User: Which surface of the target does this antibody Fv cover? The target is the lactose-specific IIa component of a PTS system from Erysipelotrichaceae.

Target: MKKEDLQIVAFQMISYAGEAVAAYVEALKLFRAGQIEESRKKYELGNENLNLCHTKQMEVIVKESNGENVPYSLVMTHAQDHYSTAYNLQLLCKIFMDKED

Starting design: VH: QVQLQQSGSELVRPGASVKLSCKASGYAFAYHLMHWVKQRPGQGLEWIGTIMPVIEEIYYDEKFKNKATLTVDTSSSTAFMQLSSLTSEDSAVYFCTRVTPGSKSVYNLDYWGQGTLVTVSA VL: QAVVTQESALTTSPGETVTLTCRSSTGAVTTDNDPNWVQEKPDHFFTGLIGDEGSRVPGVPARFSGSLIGHKAALTITGAQTEDESVYFCALRYKTRWVFGGGTKLTVL

The predicted pose of the binder on its target:
Amino acid sequence: MKKEDLQIVAFQMISYAGEAVAAYVEALKLFRAGQIEESRKKYELGNENLNLCHTKQMEVIVKESNGENVPYSLVMTHAQDHYSTAYNLQLLCKIFMDKED
Amino acid sequence: QVQLQQSGSELVRPGASVKLSCKASGYAFAYHLMHWVKQRPGQGLEWIGTIMPVIEEIYYDEKFKNKATLTVDTSSSTAFMQLSSLTSEDSAVYFCTRVTPGSKSVYNLDYWGQGTLVTVSA
Amino acid sequence: QAVVTQESALTTSPGETVTLTCRSSTGAVTTDNDPNWVQEKPDHFFTGLIGDEGSRVPGVPARFSGSLIGHKAALTITGAQTEDESVYFCALRYKTRWVFGGGTKLTVL
Repeated sequence: MKKEDLQIVAFQMISYAGEAVAAYVEALKLFRAGQIEESRKKYELGNENLNLCHTKQMEVIVKESNGENVPYSLVMTHAQDHYSTAYNLQLLCKIFMDKED
Repeated sequence: QVQLQQSGSELVRPGASVKLSCKASGYAFAYHLMHWVKQRPGQGLEWIGTIMPVIEEIYYDEKFKNKATLTVDTSSSTAFMQLSSLTSEDSAVYFCTRVTPGSKSVYNLDYWGQGTLVTVSA
Repeated sequence: QAVVTQESALTTSPGETVTLTCRSSTGAVTTDNDPNWVQEKPDHFFTGLIGDEGSRVPGVPARFSGSLIGHKAALTITGAQTEDESVYFCALRYKTRWVFGGGTKLTVL
């Protein structure tokens, strides 16, 4: 796998994770304002983007697991940090928006 | 609603510099690639370069490496392009365009700014 | 340096199907080139139409479709309408760089 191809995947992940983060933050704001249905729609938008980000991350992980050389990339490390940020915001949404789960 | 609002037209002298702006709204500005594109009168489009704002990773076309400088201010959701050492060949309309990953694509050029006319005249 | 070539002009009629093509000087156009299609309406009004793998930008009418045909990227308008009269650009990616075609002027009469 060439470094340039890996960086393209990293940009995809950053964009998906960024949209997920924005959606989850808006979901929490809407929930606090009592707009529950709009909050759930934003939460689901966050989930869609988080899943797309995870799919891109798995493309690289599968290649490495199959023995393909995956070069080091600081951009990819940064992208994985954004995935983790979005994942943690999903967890916070579940905690704050779901009073019995 | 996604909007890219570009700065007003510029009339400048040869040898000067100009800094164009592109203010984004309606999406997560810092996390989307942004292209800058040049269109000369009666000619097609030329890709100038791309920036990923959150990490400030920048790619330039070889023709523009020493002409254009891309920067961002994420606090104001604004992208900038500075053009240096202006000549008549730099007279053009300049566009910013958002790159977003669709369900299957990374490089959808879905929303464009209205363009900024730069006229280089003695 | 890659050159991306499009028909300079095409004419069609309302209700007809028209196909615009986009060729690379470096060889066959593949999904690695992420073919993108953009529409220019009068007064420099640009909108995205088609992303890579033929994906339609949200809000773009279903009559627009993207594909790979005969080593080229293709934009097909099925049932052209008078409002489709525009200039259409393709863009191809080569690693981290992009090259636009010269644009196709579509006339709908």

Model: It covers a helical face running from target E4 to E19, with F11 and I14 in the middle and V75, H78 and H82 alongside. The heavy chain makes most of the contacts. Numbering is sequential along each chain. All structures and binding changes here come from computer prediction, without laboratory measurement.

User: The first mutant pairs heavy-chain V54D with light-chain K95G. V54 grazes target I14, H78 and H82, and K95 rests against target E4. What happens?

Model: Predicted affinity increases, making this the running best. D54 hydrogen-bonds to both histidines, which plausibly suit a carboxylate better than valine. G95 only brushes the target, while light-chain T96 takes up contact with E4. Neither edit can be credited alone.

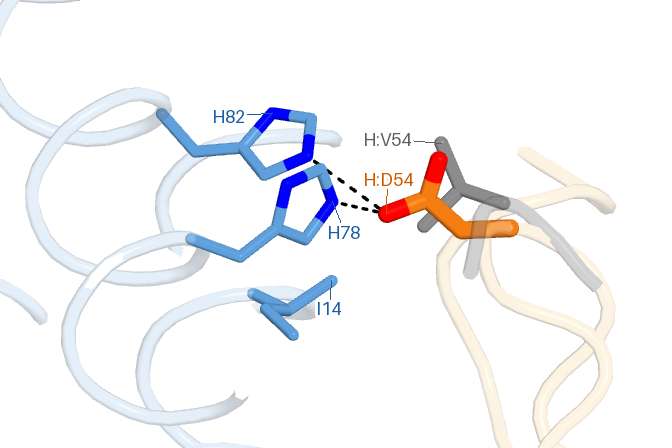
Heavy-chain V54D beside target I14, H78 and H82, with the old side chain gray, the new one orange and target residues blue. Each close-up shows one of several predicted models, with close polar atoms joined by dashes; the text goes by what most predictions agree on, which may be fewer bonds.

User: What about heavy-chain S103D, where the serine has no steady target contact?

Model: Predicted affinity is essentially unchanged, so the running best stays. D103 skims target Y16 and L52, probably too lightly to help, and light-chain T96 loses E4.

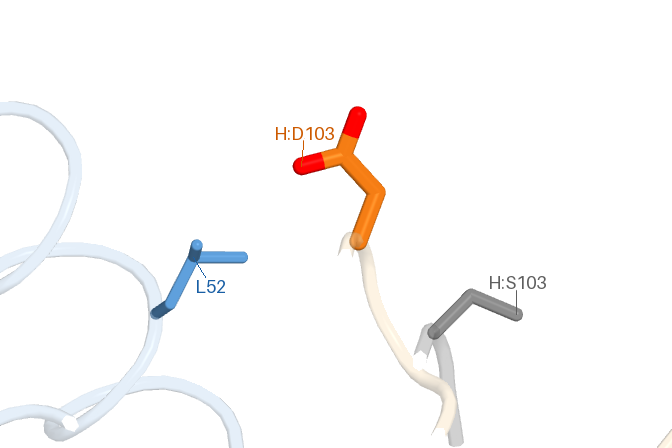
Heavy-chain S103D with target L52.

User: And heavy-chain E57T with S103T? E57 lies against target F11, while S103 has no stable partner.

Model: Again predicted affinity holds level, and neither edit is kept. T57 still meets F11 and T103 stays free, suggesting that this F11 contact needs no charge.

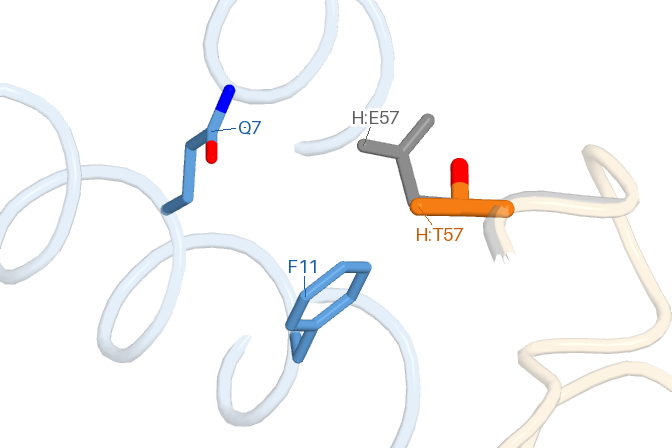
Heavy-chain E57T with target Q7 and F11.

User: Heavy-chain L33 packs against target F11, and heavy-chain Y107 against target I8 and Q12. How do L33Y and Y107D fare together?

Model: Predicted affinity decreases sharply. The mutant cannot be placed reliably on the target, so its contacts are unknown. Tyrosine might crowd F11, or aspartate might be a poor cover for nonpolar I8.

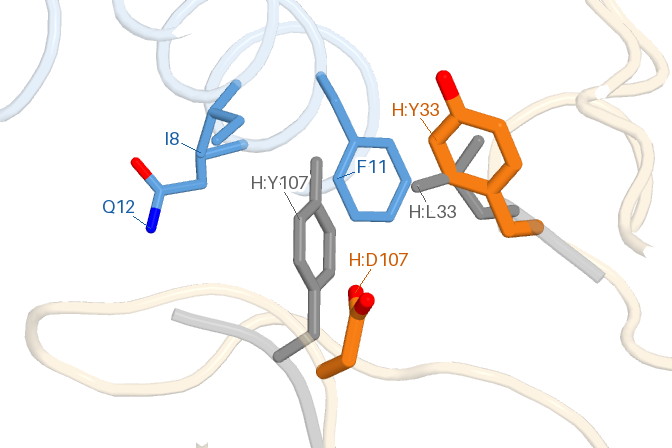
Heavy-chain Y107D and L33Y with target I8, F11 and Q12.

User: Heavy-chain A28 hydrogen-bonds to target E19 through its backbone. What does A28L do?

Model: Predicted affinity increases, and L28 joins the running best. It lies against target E19 and A22, so its longer side chain probably covers surface that alanine cannot reach. Heavy-chain S105 and Y107 also gain hydrogen bonds to target Q12, and S105 meets target K56.

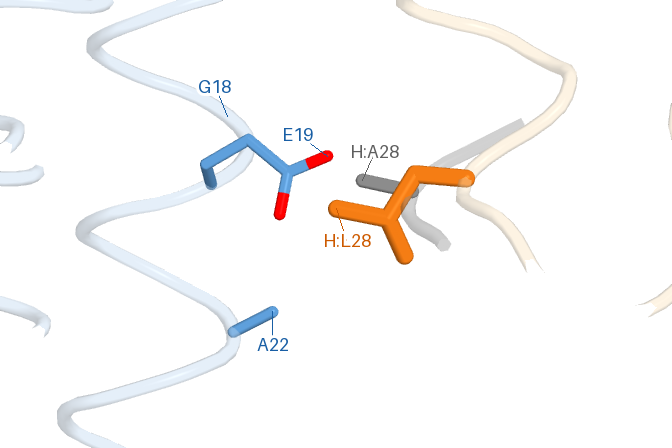
Heavy-chain A28L with target G18, E19 and A22.

User: Next come heavy-chain Y59G and S103Y. Y59 leans on target F11, and S103 now grazes target L52.

Model: There is a large decrease in predicted affinity. G59 has no steady contact, Y103 merely brushes L52, and heavy-chain Y107 loses its hydrogen bonds to the target backbone. Removing an aromatic partner from F11 is a likely cost, though Y103 may contribute. The running best stands.

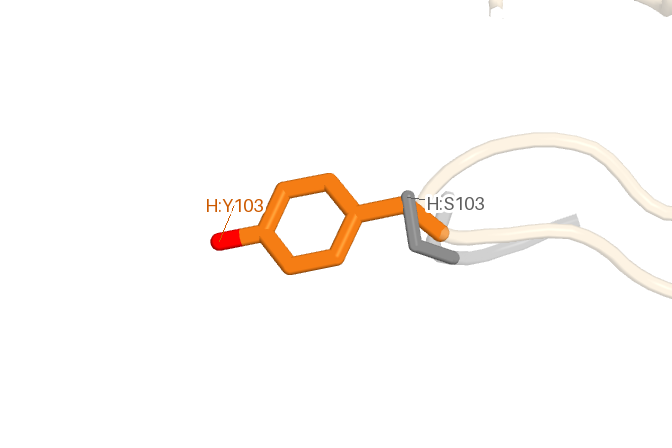
Heavy-chain S103Y, with no target residue near enough to draw.

User: What of heavy-chain L28Y with light-chain R93H? L28 covers target E19 and A22, and R93 lies against target I8.

Model: Predicted affinity decreases steeply. Y28 shifts to target V21 and A22, leaving E19, while H93 makes no lasting contact. Tyrosine may be too bulky for leucine's seat, and histidine too short to reach I8.

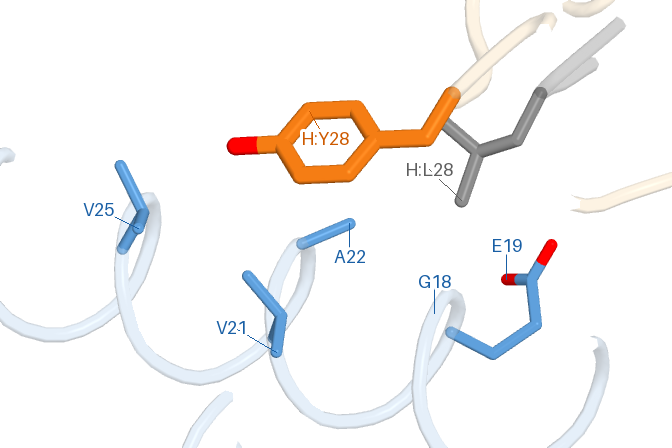
Heavy-chain L28Y with target G18, E19, V21, A22 and V25.

User: Heavy-chain H32 hydrogen-bonds to target E19, and heavy-chain P101 sits on target S15 and Y16. What if H32G and P101G are combined?

Model: This mutant shows a large predicted affinity decrease. G32 loses its contact, G101 only grazes E19, and heavy-chain G102 and S105 lose backbone hydrogen bonds to the target. Besides removing side chains, the glycines may loosen their loops.

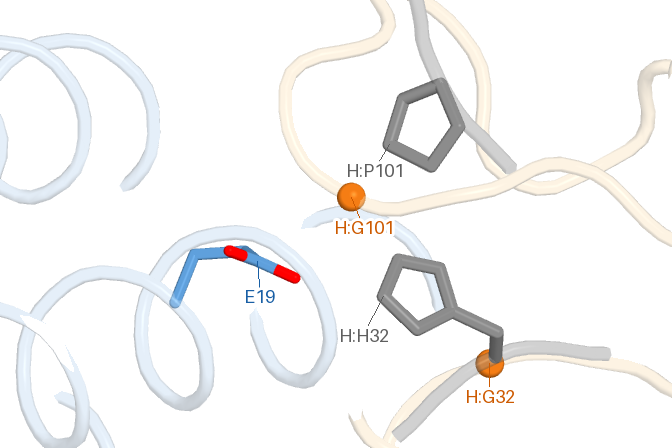
Heavy-chain P101G and H32G with target E19, the old binder laid onto the new pose.

User: How about heavy-chain L28I and Y31D? L28 touches target E19 and A22. Y31 packs against target I14, G18 and H82, and its backbone hydrogen-bonds to target S15.

Model: Predicted affinity decreases greatly. I28 retains only A22, and D31 keeps its other contacts but misses H82. A short, charged side chain is probably a poor replacement for a ring over I14 and G18, although both edits may matter.

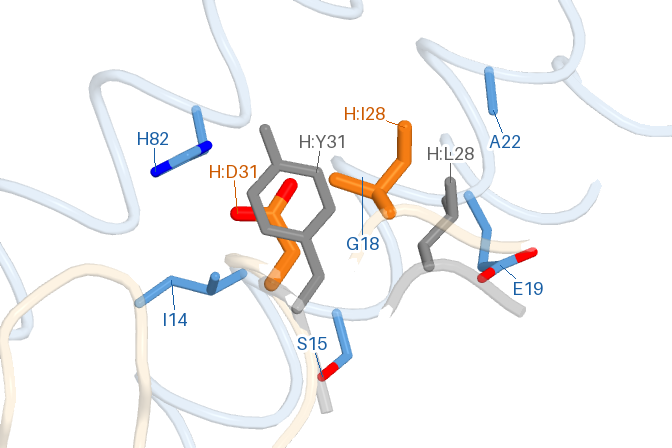
Heavy-chain Y31D and L28I with target I14, S15, G18, E19, A22 and H82.

User: And heavy-chain L28A with D54I? L28 rests on target E19 and A22, while D54 hydrogen-bonds to target H78 and H82.

Model: Predicted affinity decreases, so L28 and D54 stay. A28 scarcely reaches E19, and I54 only skims target I14 and H82, with no side-chain group to form hydrogen bonds. This fits the earlier gains at both positions without separating their shares.

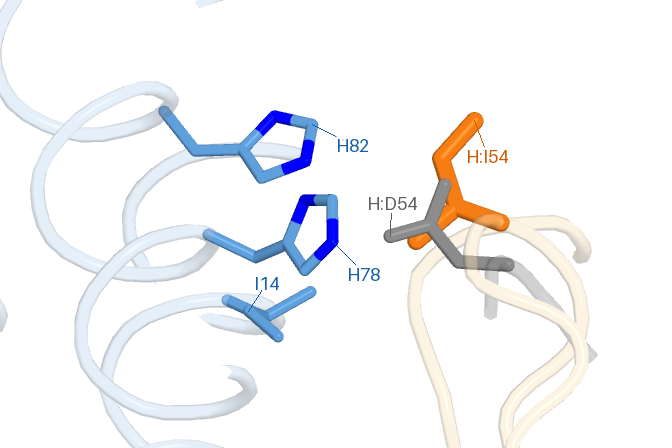
Heavy-chain D54I with target I14, H78 and H82.

User: What does heavy-chain Y31H do alone, given the tyrosine's contacts with target I14, S15, G18 and H82?

Model: It causes a large decrease in predicted affinity. H31 keeps the same partners, so its contacts do not explain the result, though heavy-chain S105 loses target K56 and Y107 loses a hydrogen bond to target I8. Histidine, like aspartate, is smaller and more polar than tyrosine and may cover this patch less well.

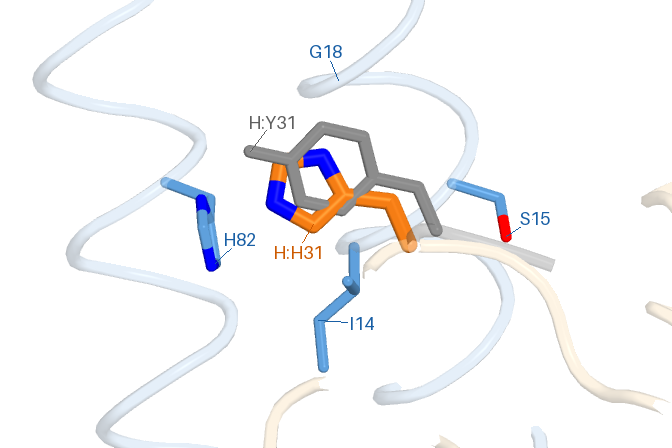
Heavy-chain Y31H with target I14, S15, G18 and H82.

User: Now heavy-chain L28I comes with light-chain G95P. L28 lies on target E19 and A22, and G95 brushes target E4 and I8.

Model: Predicted affinity decreases relative to the running best. I28 keeps both partners, P95 grazes only E4, and heavy-chain Y107 loses its hydrogen bond to target Q12. These small shifts give no clear cause. Isoleucine's branching or proline's rigid backbone could be responsible.

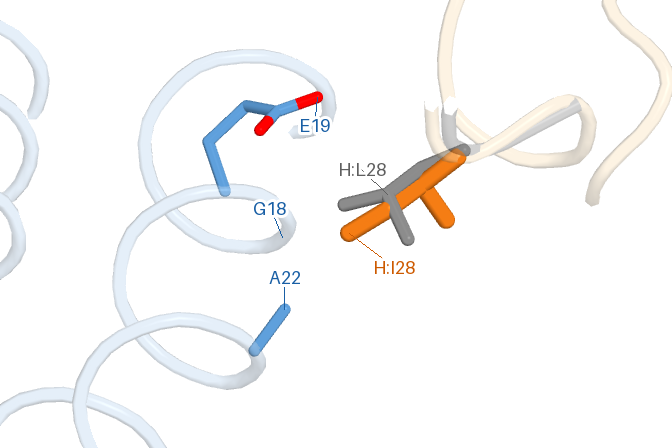
Heavy-chain L28I with target G18, E19 and A22.

User: Heavy-chain M52 packs against target F11. What is the effect of M52Y?

Model: A marked decrease in predicted affinity follows. Y52 touches both F11 and target I14, but heavy-chain L28 loses target E19 and heavy-chain I55 loses target H78. The rigid ring probably pushes the interface out of place where flexible methionine fits.

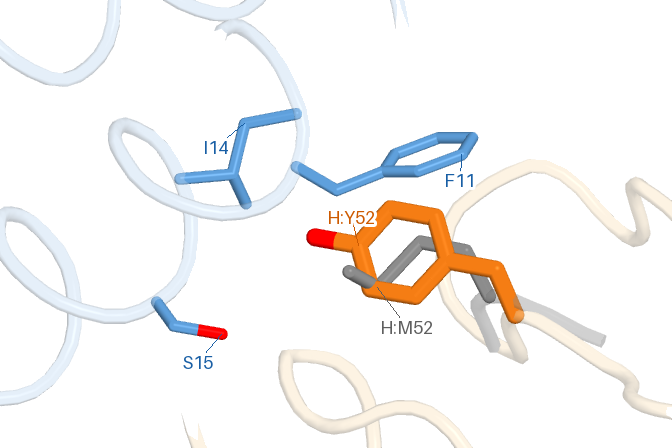
Heavy-chain M52Y with target F11, I14 and S15.

User: What about heavy-chain I55V and light-chain R97H? I55 contacts target V75 and H78, while R97 has no steady target partner.

Model: Predicted affinity increases, and both edits enter the running best. V55 keeps only H78, and H97 stays off the target. Heavy-chain D54 now reaches target I14 and heavy-chain E57 hydrogen-bonds to target Q7, although heavy-chain S105 loses its contacts. The smaller valine may let its loop settle closer, but an indirect effect of H97 is also possible.

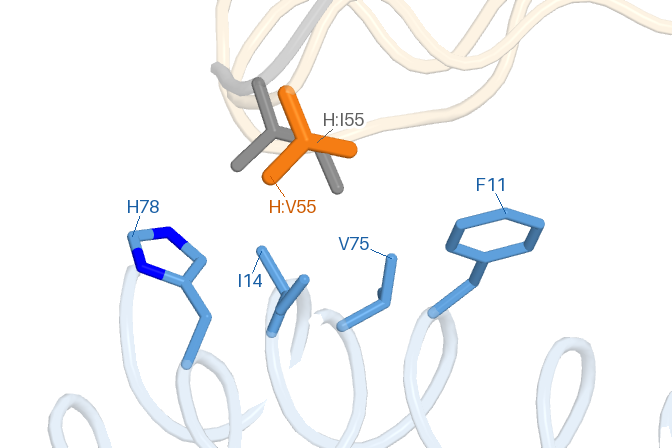
Heavy-chain I55V with target F11, I14, V75 and H78.

User: Heavy-chain P101 now lies against target Q12, S15 and Y16, and heavy-chain D110 has no stable target contact. How do P101S and D110H fare?

Model: Predicted affinity decreases, and both are dropped. S101 trades that packing for a hydrogen bond to target E19, while H110 remains away from the target. The new bond may not repay the loss of proline's ring.

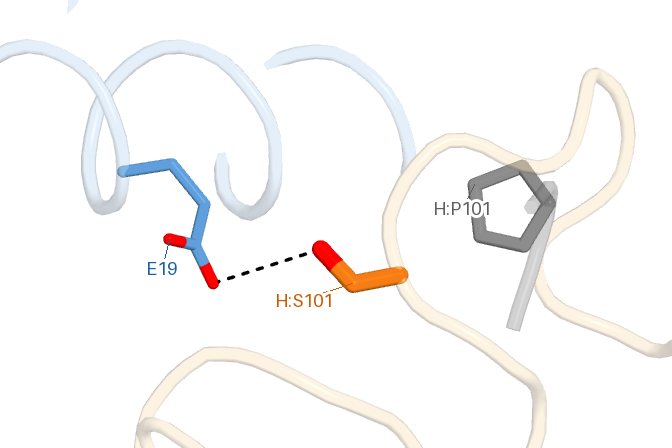
Heavy-chain P101S with target E19, the old binder laid onto the new pose.

User: And heavy-chain S103N, where serine just grazes target L52?

Model: Here predicted affinity decreases. N103 lightly touches target E48 and L52, which does not account for the loss, particularly since aspartate was tolerated in an earlier design. Serine stays.

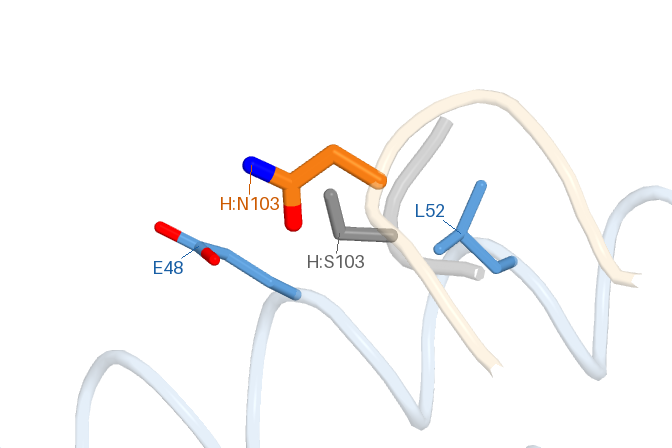
Heavy-chain S103N with target E48 and L52.

User: What if heavy-chain P101S comes with T100R? P101 covers target Q12, S15 and Y16, and T100 has no steady target contact.

Model: The result is a decrease in predicted affinity. S101 holds only Y16, and R100 finds no partner. Every mutant lacking this proline fares worse, suggesting that its packing and stiffness matter, though each carries another edit.

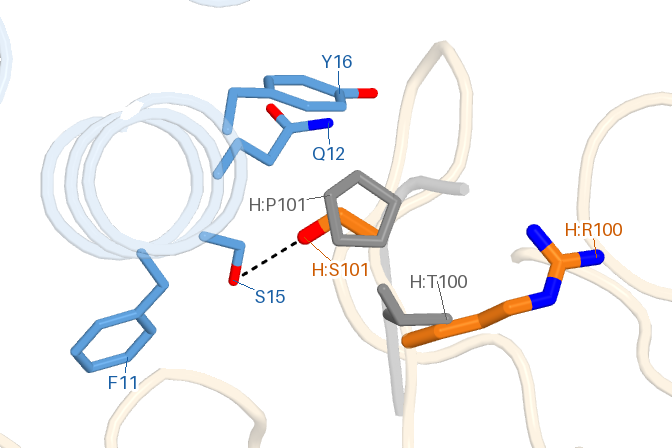
Heavy-chain P101S and T100R with target F11, Q12, S15 and Y16.

User: How does heavy-chain Y31H fare with G102N? Y31 contacts target I14, S15, G18 and H82, and G102 brushes target Y16.

Model: Predicted affinity decreases sharply. H31 keeps those partners and N102 skims target Y16 and L52, while heavy-chain D54 loses I14 and P101 loses target Q12. Since Y31H alone was already costly, it probably accounts for much of this.

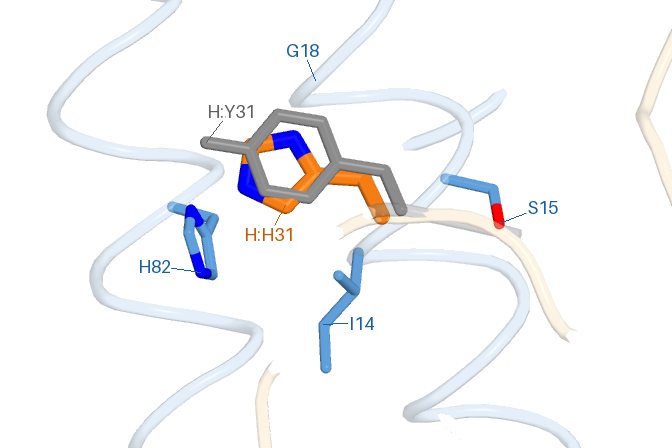
Heavy-chain Y31H with target I14, S15, G18 and H82.

User: Which design is best overall?

Model: The one carrying heavy-chain A28L, V54D and I55V with light-chain K95G and R97H. Its predicted affinity is far above that of the start, and its interface is modelled with confidence.

Best design: VH: QVQLQQSGSELVRPGASVKLSCKASGYLFAYHLMHWVKQRPGQGLEWIGTIMPDVEEIYYDEKFKNKATLTVDTSSSTAFMQLSSLTSEDSAVYFCTRVTPGSKSVYNLDYWGQGTLVTVSA VL: QAVVTQESALTTSPGETVTLTCRSSTGAVTTDNDPNWVQEKPDHFFTGLIGDEGSRVPGVPARFSGSLIGHKAALTITGAQTEDESVYFCALRYGTHWVFGGGTKLTVL

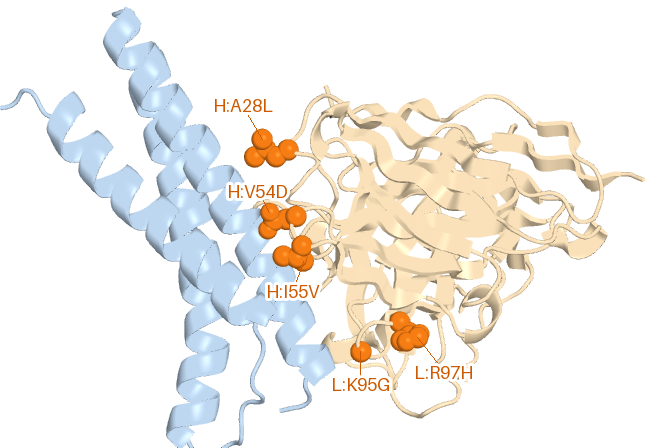
The whole final complex, with the target pale blue, the binder pale orange and side chains that differ from the start as orange spheres.

User: So what does this target want from a binder?

Model: The predictions favor nonpolar cover over the middle of the helical face. Target F11 is surrounded by heavy-chain L33, Y59, E57 and a flexible M52, while the tyrosine ring of heavy-chain Y31 covers target I14, G18 and H82. Heavy-chain P101 fits against target Q12, S15 and Y16, with Y107 also on Q12. Light-chain R93 and T96 cover target I8.

Around that center, they favor a leucine at heavy-chain 28 over target E19 and A22, and hydrogen-bonding partners for polar groups: heavy-chain H32 for target E19, and D54 for target H78 and H82, with a compact V55 beside it. Apart from L28, Y31 and M52, these preferences rest on paired edits or modelled contacts and are less certain.

The predictions argue against a smaller, more polar residue at heavy-chain 31, a bulky ring at 52 and, more tentatively, tyrosine at 28 or 33 or stripping the side chains from 32, 59 and 101. Heavy-chain 103 barely reaches the target, and no edit there brings a predicted gain.